Substitutions in a minibinder against the flagellar secretion chaperone FliS

The target is the flagellar secretion chaperone FliS from a Bdellovibrionales bacterium.

Target sequence: MNNKKPINAYRTTQANTASRGTLLLMMYEGAIRFIRLAIAANEQGKHDEKLEKIKRARAIVQELQRTLDYEKGGSLAFQLDRLYGFVNNRLMRGSIEKEPKVLEEAIEVLQTLLGGWREAVQNFEHSDKAVQKTNK

Starting binder sequence: MDEFDDELWNGMAADLIEYFRRNLDDEEEFEEFEEELEEILERREDMSGEEAMEEIEELLEEFSDDFNWDEVARLRTIFVQYAPQLFVFIFF

In silico complex, binder last:
């Protein structure tokens, strides 16, 4: 089943990479949004809602961790795995702690990484559009 | 990513230098870190972006051996935030 790579694989690879970048940003944004909602629920004493939002955030972080590509990512994939483990630890602690500090720490890591990913995706899309425009 | 963005490399260096300035107690150790980091960055045009990042990672490990879990996580976050911008070609 290896006949899925057409002769024009270069262009197909670029399109797939752009789509993966957009998905990555959406996953980060979603995880951060769920953590913020958990903090808000915590402030309102809505314990069941807090736990549900943390569960949703953890699912996203676990998916990010599960899909790391160690062959392409090398040491970056290892470093991300350790950071996602840290974030998961903070989310688990946030489920039982009254103070939202550990949830804020999880957001801080994800938000910082999201900033870097946004720049990378934006730069790639700008370069990719220039190449595609030239090819037309 | 040698040809991509001197501002990216310089930004990472500035953040790492500031982090170690605040977290290394020994001024001589900090100055050694700063000198070694600058040496890597001066040579980065002679190596791939991945090779430069690997040398920087090894340097960070050497100078953070005694750091606690939270300090390592913060350091790792600083380092990794710049890696996606340097590894855009990994997705090509």
């Amino acid at each position: 089943m290896n006949n899925k790579k057409p002769i024009n694989a270069y262009r197909t690879t670029q399109a797939n990479t752009a789509s993966r970048g957009t998905l990555l940003l959406m996953m980060y944004e979603g995880a951060i949004r769920f953590i913020r909602l958990a903090i808000a629920a915590n402030e309102q004493g809505k314990h069941d809602e807090k736990l549900e939002k943390i569960k949703r955030a953890r699912a996203i972080v676990q998916e990010l961790q599960r899909t790391l590509d160690y062959e392409k990512g090398g040491s970056l994939a290892f470093q991300l795995d350790r950071l996602y483990g840290f974030v998961n630890n903070r989310l688990m602690r946030g489920s039982i702690e009254k103070e939202p500090k550990v949830l804020e720490e999880a957001i801080e890591v994800l938000q910082t990484l999201l900033g870097g990913w946004r720049e990378a995706v934006q730069n790639f899309e700008h370069s990719d559009k220039a190449v595609q425009k030239t090819n037309k | 990513m040698d040809e991509f963005d001197d501002e990216l490399w310089n930004g990472m260096a500035a953040d790492l230098i500031e982090y170690f300035r605040r977290n290394l107690d020994d001024e001589e150790e900090f100055e050694e870190f700063e000198e070694e980091l600058e040496e890597i960055l001066e040579r980065r045009e002679d190596m791939s972006g991945e090779e430069a990042m690997e040398e920087i990672e090894e340097l960070l490990e050497e100078f953070s051996d005694d750091f606690n879990w939270d300090e390592v996580a913060r350091l790792r976050t600083i380092f990794v935030q710049y890696a996606p911008q340097l590894f855009v070609f990994i997705f090509f």

All structures and binding outcomes described here are computational predictions, and none comes from an experimental measurement.

The first variant applies I90R/F91N/F92W to the starting binder, which serves as the initial reference. These last three binder residues lie against FliS K72, W117 and F124, respectively. The variant is inferior by the score. It has no reliably predicted pose, so its contacts cannot be read. Replacing two nonpolar side chains with polar ones may weaken the attachment of the C-terminus, although the larger tryptophan could also contribute.

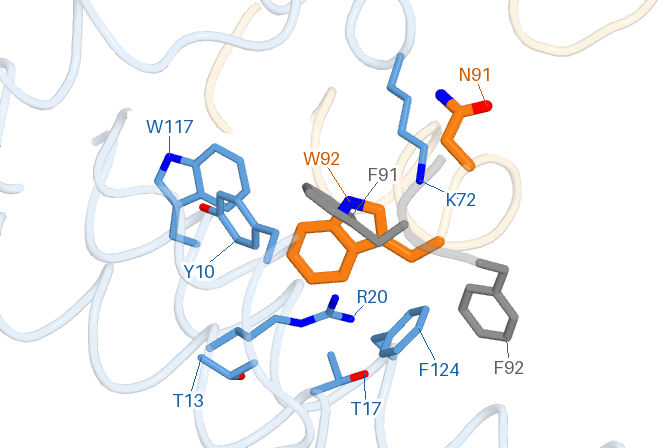
F92W and F91N near FliS K72, W117 and F124, with old side chains in gray, new ones in orange and target residues in blue. Only one of the repeated predictions is pictured each time, with dashes for its possible hydrogen bonds; a bond that most other predictions lack is treated as absent in the text.

W69Y/F91Y exchanges two aromatic residues in the binder's fourth helix, where W69 meets FliS F86 and F91 meets FliS W117. The score is essentially unchanged, and the substitutions are not kept. Y69 contacts target F86 and N89. Y91 retains target W117, adds L24, T67 and L68, and forms a hydrogen bond with the backbone of L64. Tyrosine seems an adequate ring at both sites, but the extra contacts bring no net gain.

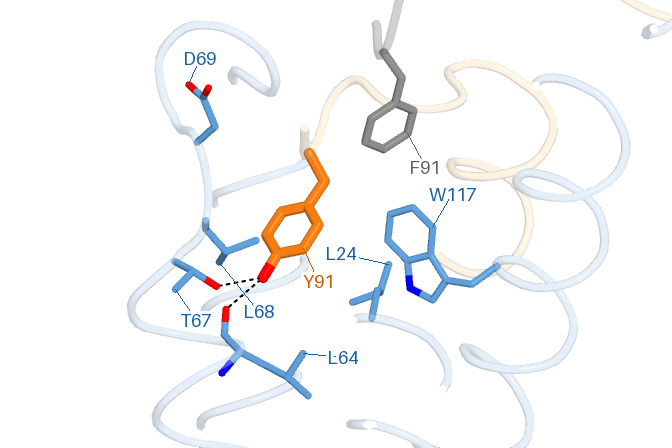
F91Y among FliS L24, L64, T67, L68 and W117, with the old binder overlaid on the new pose.

In A73L/F87W, both side chains grow: binder A73 rests on FliS F86, and binder F87 on FliS L76. By the score, the variant is far inferior, and its placement on the target is uncertain. Either added bulk could hold the binder helix away from the FliS surface, and this pair cannot show which matters more.

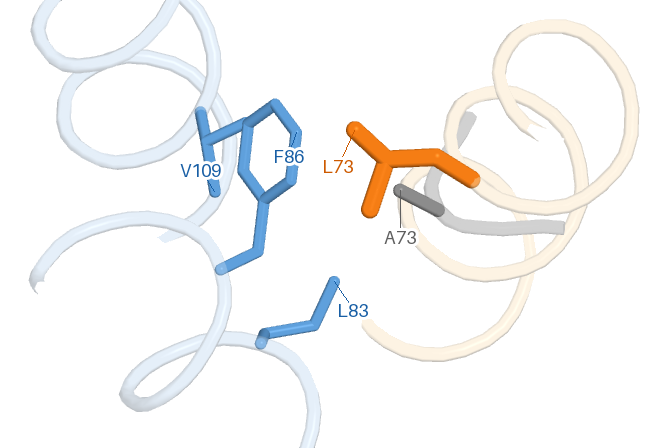
A73L beside FliS L83, F86 and V109.

The next variant is R74W/R76K/F91M. In the reference, R74 forms a salt bridge with FliS E108, R76 hydrogen-bonds to FliS Q79 while lying along R82 and L83, and F91 touches FliS W117. The result is far inferior by the score, with no dependable pose. Tryptophan cannot make the salt bridge, lysine offers fewer hydrogen-bond donors than arginine, and methionine lacks a ring, so several losses may be combined.

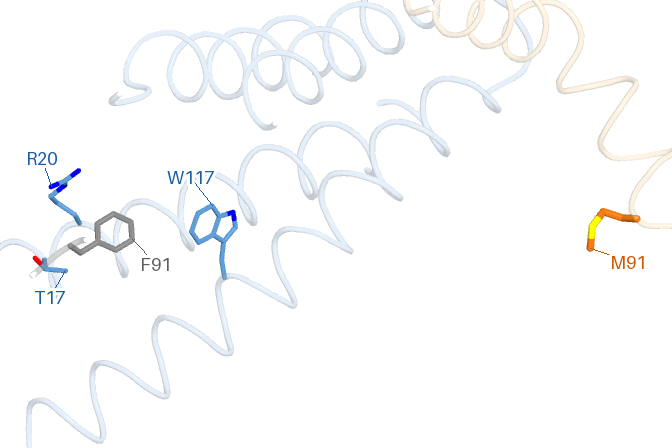
F91M with FliS T17, R20 and W117, the variant overlaid on the earlier pose.

R74S/P84Q/V88T alters the arginine paired with FliS E108, the proline against FliS W117 and the valine against FliS A120. This combination proves far inferior by the score, and the binder cannot be positioned with any certainty. A plausible explanation is that it removes a charge pair while putting polar groups on two nonpolar parts of the target.

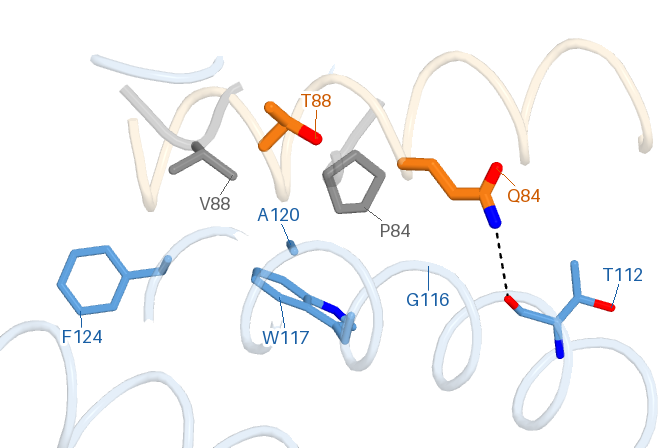
P84Q and V88T near FliS G116, W117, A120 and F124.

R74F/T77G/F91L replaces binder residues that contact FliS E108, T112 and W117, in that order. The score places it far below the reference, and no trustworthy pose emerges. Glycine removes a contacting side chain and tends to destabilize helices. All three variants that replace R74 fare very poorly, which suggests a role for its salt bridge, though each carries other substitutions.

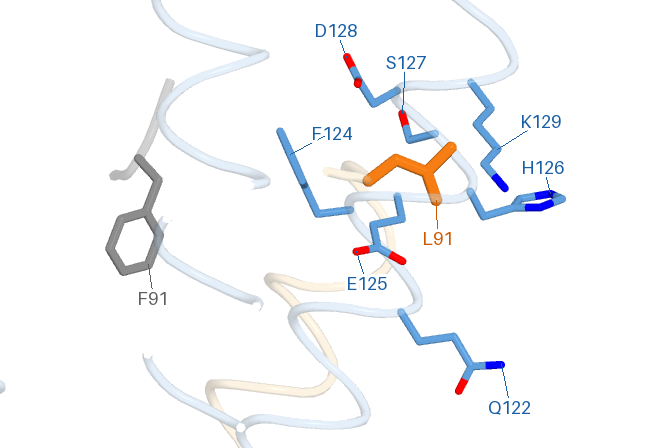
F91L with FliS residues including Q122, F124 and H126, the variant overlaid on the earlier pose.

V88I/F91I places isoleucine at the binder positions facing FliS A120 and W117. The variant is inferior by the score, even though each isoleucine keeps its predecessor's partner. The contacts therefore do not explain the decline. A flat ring at 91 may suit the target tryptophan better, consistent with tyrosine being the only replacement there in a variant that holds level.

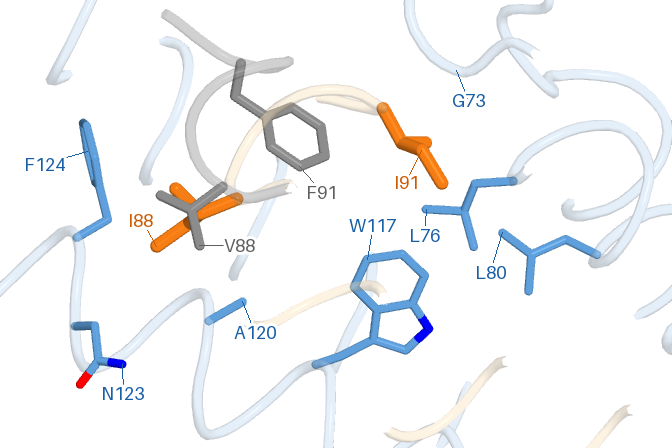
F91I and V88I near FliS L76, W117 and A120, with the old binder overlaid on the new pose.

V80R/Q81R introduces two adjacent arginines. Binder V80 sits among FliS Q79, L80, L83 and L113, and binder Q81 lies against FliS T112. By the score this variant is much inferior, and its predicted pose is unreliable. Position 80 faces three leucines, a setting that would probably offer a long, charged side chain neither room nor a compensating partner.

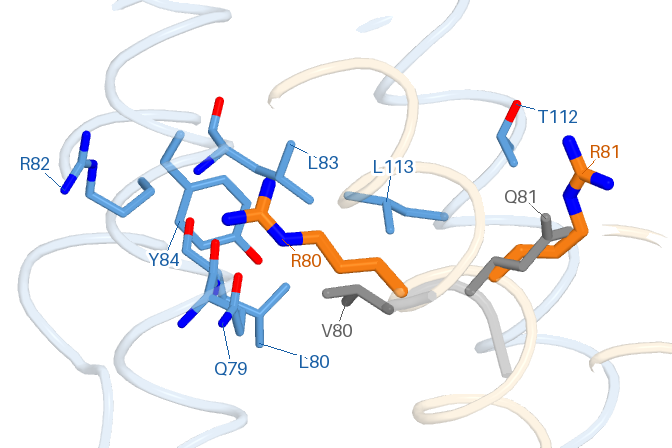
V80R and Q81R near FliS Q79, L80, L83, T112 and L113, the variant overlaid on the earlier pose.

Q81V/F92W changes the binder's contacts with FliS T112 and F124. A far inferior score follows, with no well-defined binding arrangement. Valine is less favorable in a helix than glutamine, and tryptophan may be too large for the terminal site. Both variants containing F92W lose ground, but neither isolates it.

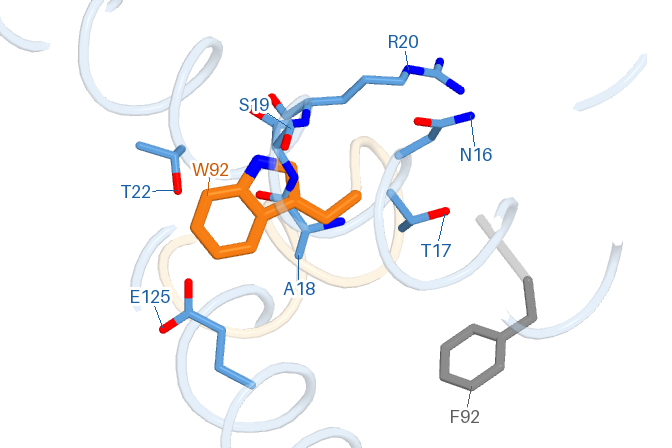
F92W with FliS T17, A18, S19 and R20, the variant overlaid on the earlier pose.

V80A/P84I/F87V covers three successive turns of the fourth helix. V80 contacts FliS Q79, L80, L83 and L113, P84 contacts FliS W117, and F87 contacts FliS L76. The variant is far superior by the score and becomes the reference. I84 reaches both target L76 and W117, whereas A80 and V87 only graze the target. Binder F79 gains a contact with FliS Q79, and binder F91 with FliS K72. Removing proline restores a backbone hydrogen-bond donor within the helix, and smaller neighbors may let that helix settle more comfortably. The three contributions cannot be separated.

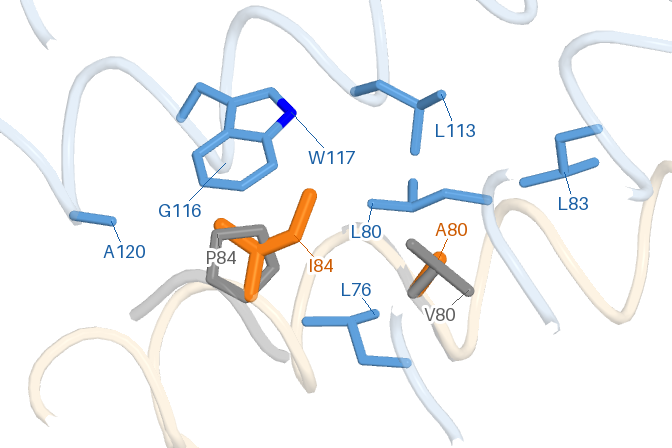
P84I and V80A among FliS L76, L80, L83, L113 and W117.

In the new reference, binder E57 hydrogen-bonds to FliS S75, and binder F89 lies against FliS F124 and S127. The variant E57D/F89L is inferior by the score. D57 bonds to target Q79 instead, and L89 has no persistent partner. Binder E61 gains a salt bridge with FliS R82 as binder R76 loses its contact there. The new charge pair apparently does not offset the losses, which may include a useful aromatic contact at 89.

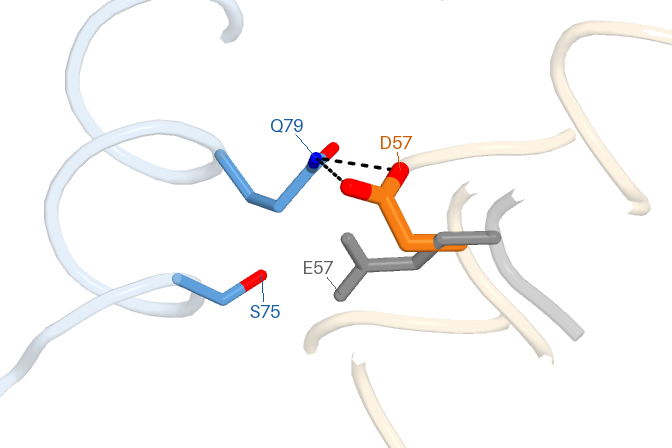
E57D beside FliS S75 and Q79.

R76L/T77L/F92I puts aliphatic residues at three binder sites. R76 engages FliS Q79, R82 and L83, T77 touches FliS T112, and F92 touches FliS T17 and F124. The outcome is far inferior by the score. L77 spreads across target L83, V109, T112 and L113, but L76 of the binder loses the hydrogen bond to Q79. I92 shifts to target L24, and binder F91 leaves FliS K72. The added nonpolar contact seems a poor exchange for the hydrogen bond and the terminal ring.

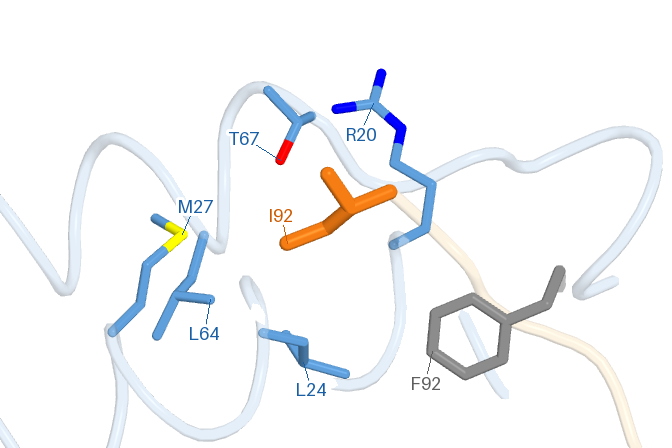
F92I near FliS R20, L24 and M27, with the old binder overlaid on the new pose.

E50F/F79Y pairs a third-helix residue that has no consistent target contact with one that rests on FliS Q79. The score shows this variant to be superior, and both substitutions are carried forward. F50 also stays clear of the target, Y79 only brushes Q79, and binder F91 moves from FliS K72 to L76. These contacts offer no clear explanation, and an effect on the binder's own fold is possible.

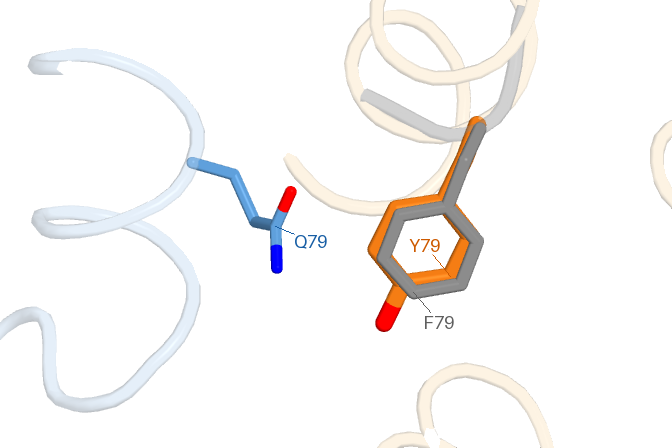
F79Y beside FliS Q79.

A73L/R76D enlarges the alanine against FliS F86 and reverses the charge of the arginine that bonds to FliS Q79 and lies close to the positively charged FliS R82. It is far inferior by the score, and the complex is not reliably predicted. Aspartate might be expected to suit R82, but it lacks arginine's reach and hydrogen-bond donors. A73L also appears in an earlier sharp decline, so crowding at target F86 is an equally plausible cause.

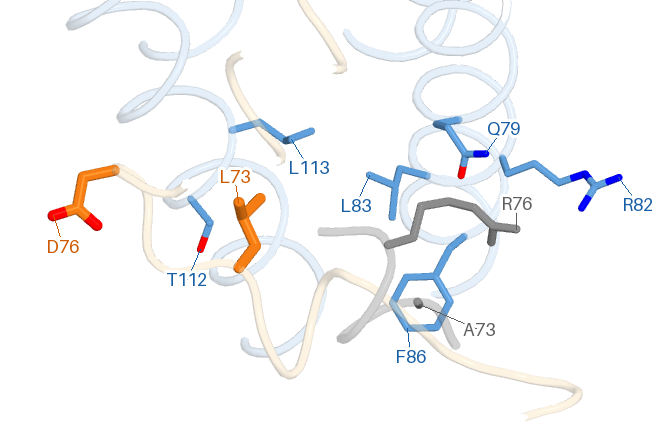
R76D and A73L near FliS Q79, R82, L83 and F86, the variant overlaid on the earlier pose.

E57V/D70E concerns two acidic binder residues. E57 bonds to FliS S75, while D70 forms a salt bridge with FliS R90 and sits near the like-charged FliS E105. The variant is comparable to the reference by the score and is not adopted. V57 lies against target Q79, and E70 keeps the bridge while adding contact with target F86. Binder I90 and F91 lose FliS K72 and L76, respectively. Gains and losses may cancel, and the S75 hydrogen bond appears dispensable here.

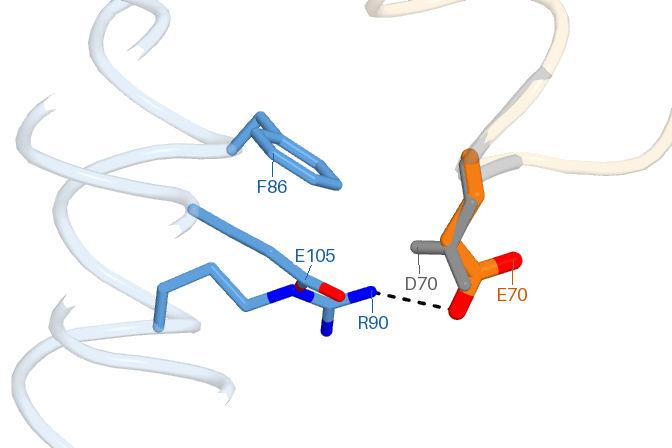
D70E among FliS F86, R90 and E105.

W69Y/D70L changes the tryptophan that now touches FliS F86 and N89, together with the aspartate between FliS R90 and E105. This variant is superior by the score and replaces the reference. Y69 keeps both partners, L70 lies against target F86 and E105, and binder F92 gains FliS W117. Leucine gives up the salt bridge but removes a likely repulsion and covers an aromatic surface. The earlier neutral result with W69Y hints that D70L matters more, although neither is tested alone.

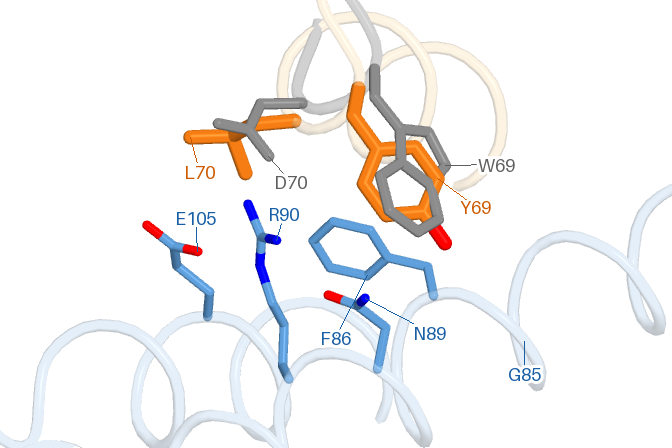
W69Y and D70L near FliS F86, N89, R90 and E105.

E57Q/A80E/F89Q replaces a glutamate that contacts FliS S75 and Q79, an alanine lightly touching FliS L76, L80, L83 and L113, and a phenylalanine at the edge of FliS F124. By the score, the variant is greatly inferior. Q57 loses the hydrogen bond, Q89 has no lasting contact, and E80 presses against target Q79 and L83. Several neighboring contacts rearrange. As with V80R, a charge facing the leucine patch is a likely cost.

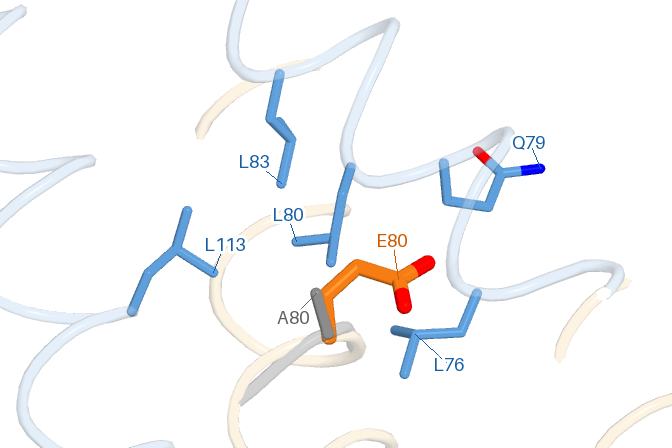
A80E among FliS L76, Q79, L80, L83 and L113.

E54R/E58D changes two third-helix glutamates, of which E54 skims FliS S75 and E58 makes no regular contact. The score is about level with the reference, which is retained. R54 still only skims S75 and D58 remains apart from the target, while binder F92 loses FliS W117. These positions are probably too peripheral to matter much.

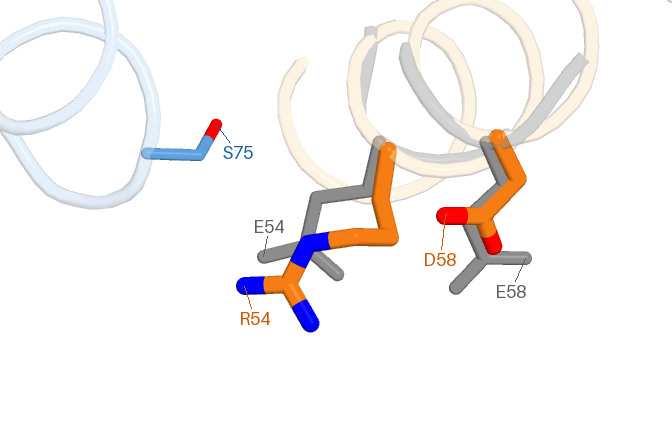
E54R and E58D with FliS S75.

The best design overall carries E50F/W69Y/D70L/F79Y/V80A/P84I/F87V. It is far superior to the starting binder by the score, and its interface is predicted with confidence.

Final binder sequence: MDEFDDELWNGMAADLIEYFRRNLDDEEEFEEFEEELEEILERREDMSGFEAMEEIEELLEEFSDDFNYLEVARLRTIYAQYAIQLVVFIFF

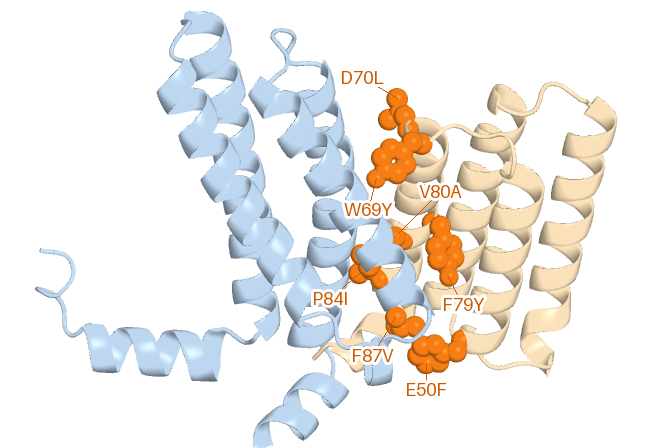
The final complex, with FliS in pale blue, the binder in pale orange and side chains that differ from the start as orange spheres.

The predictions favor a binder whose fourth helix carries the interface along a largely nonpolar stretch of FliS. At one end, Y69, L70 and a small A73 cover target F86. In the middle, the preferred combination is alanine at 80 facing the target leucines, isoleucine at 84 against W117, and valines at 87 and 88. At the C-terminus, aromatic residues appear best, with F91 meeting target G73, L76 and W117, and F92 meeting R20, G21, W117, V121 and F124. On the flanks, the favored designs keep R74 paired with FliS E108, R76 bonded to FliS Q79, and T77 and Q81 against FliS T112.

The predictions disfavor charge at binder position 80, extra bulk at 73, replacement of R74 or R76, loss of the rings at 89 and 91, and tryptophan or isoleucine at 92. Because every variant combines substitutions, these preferences are inferred from groups. Overall, predicted binding seems to benefit more from an uninterrupted helix with well-sized side chains than from additional contacts alone.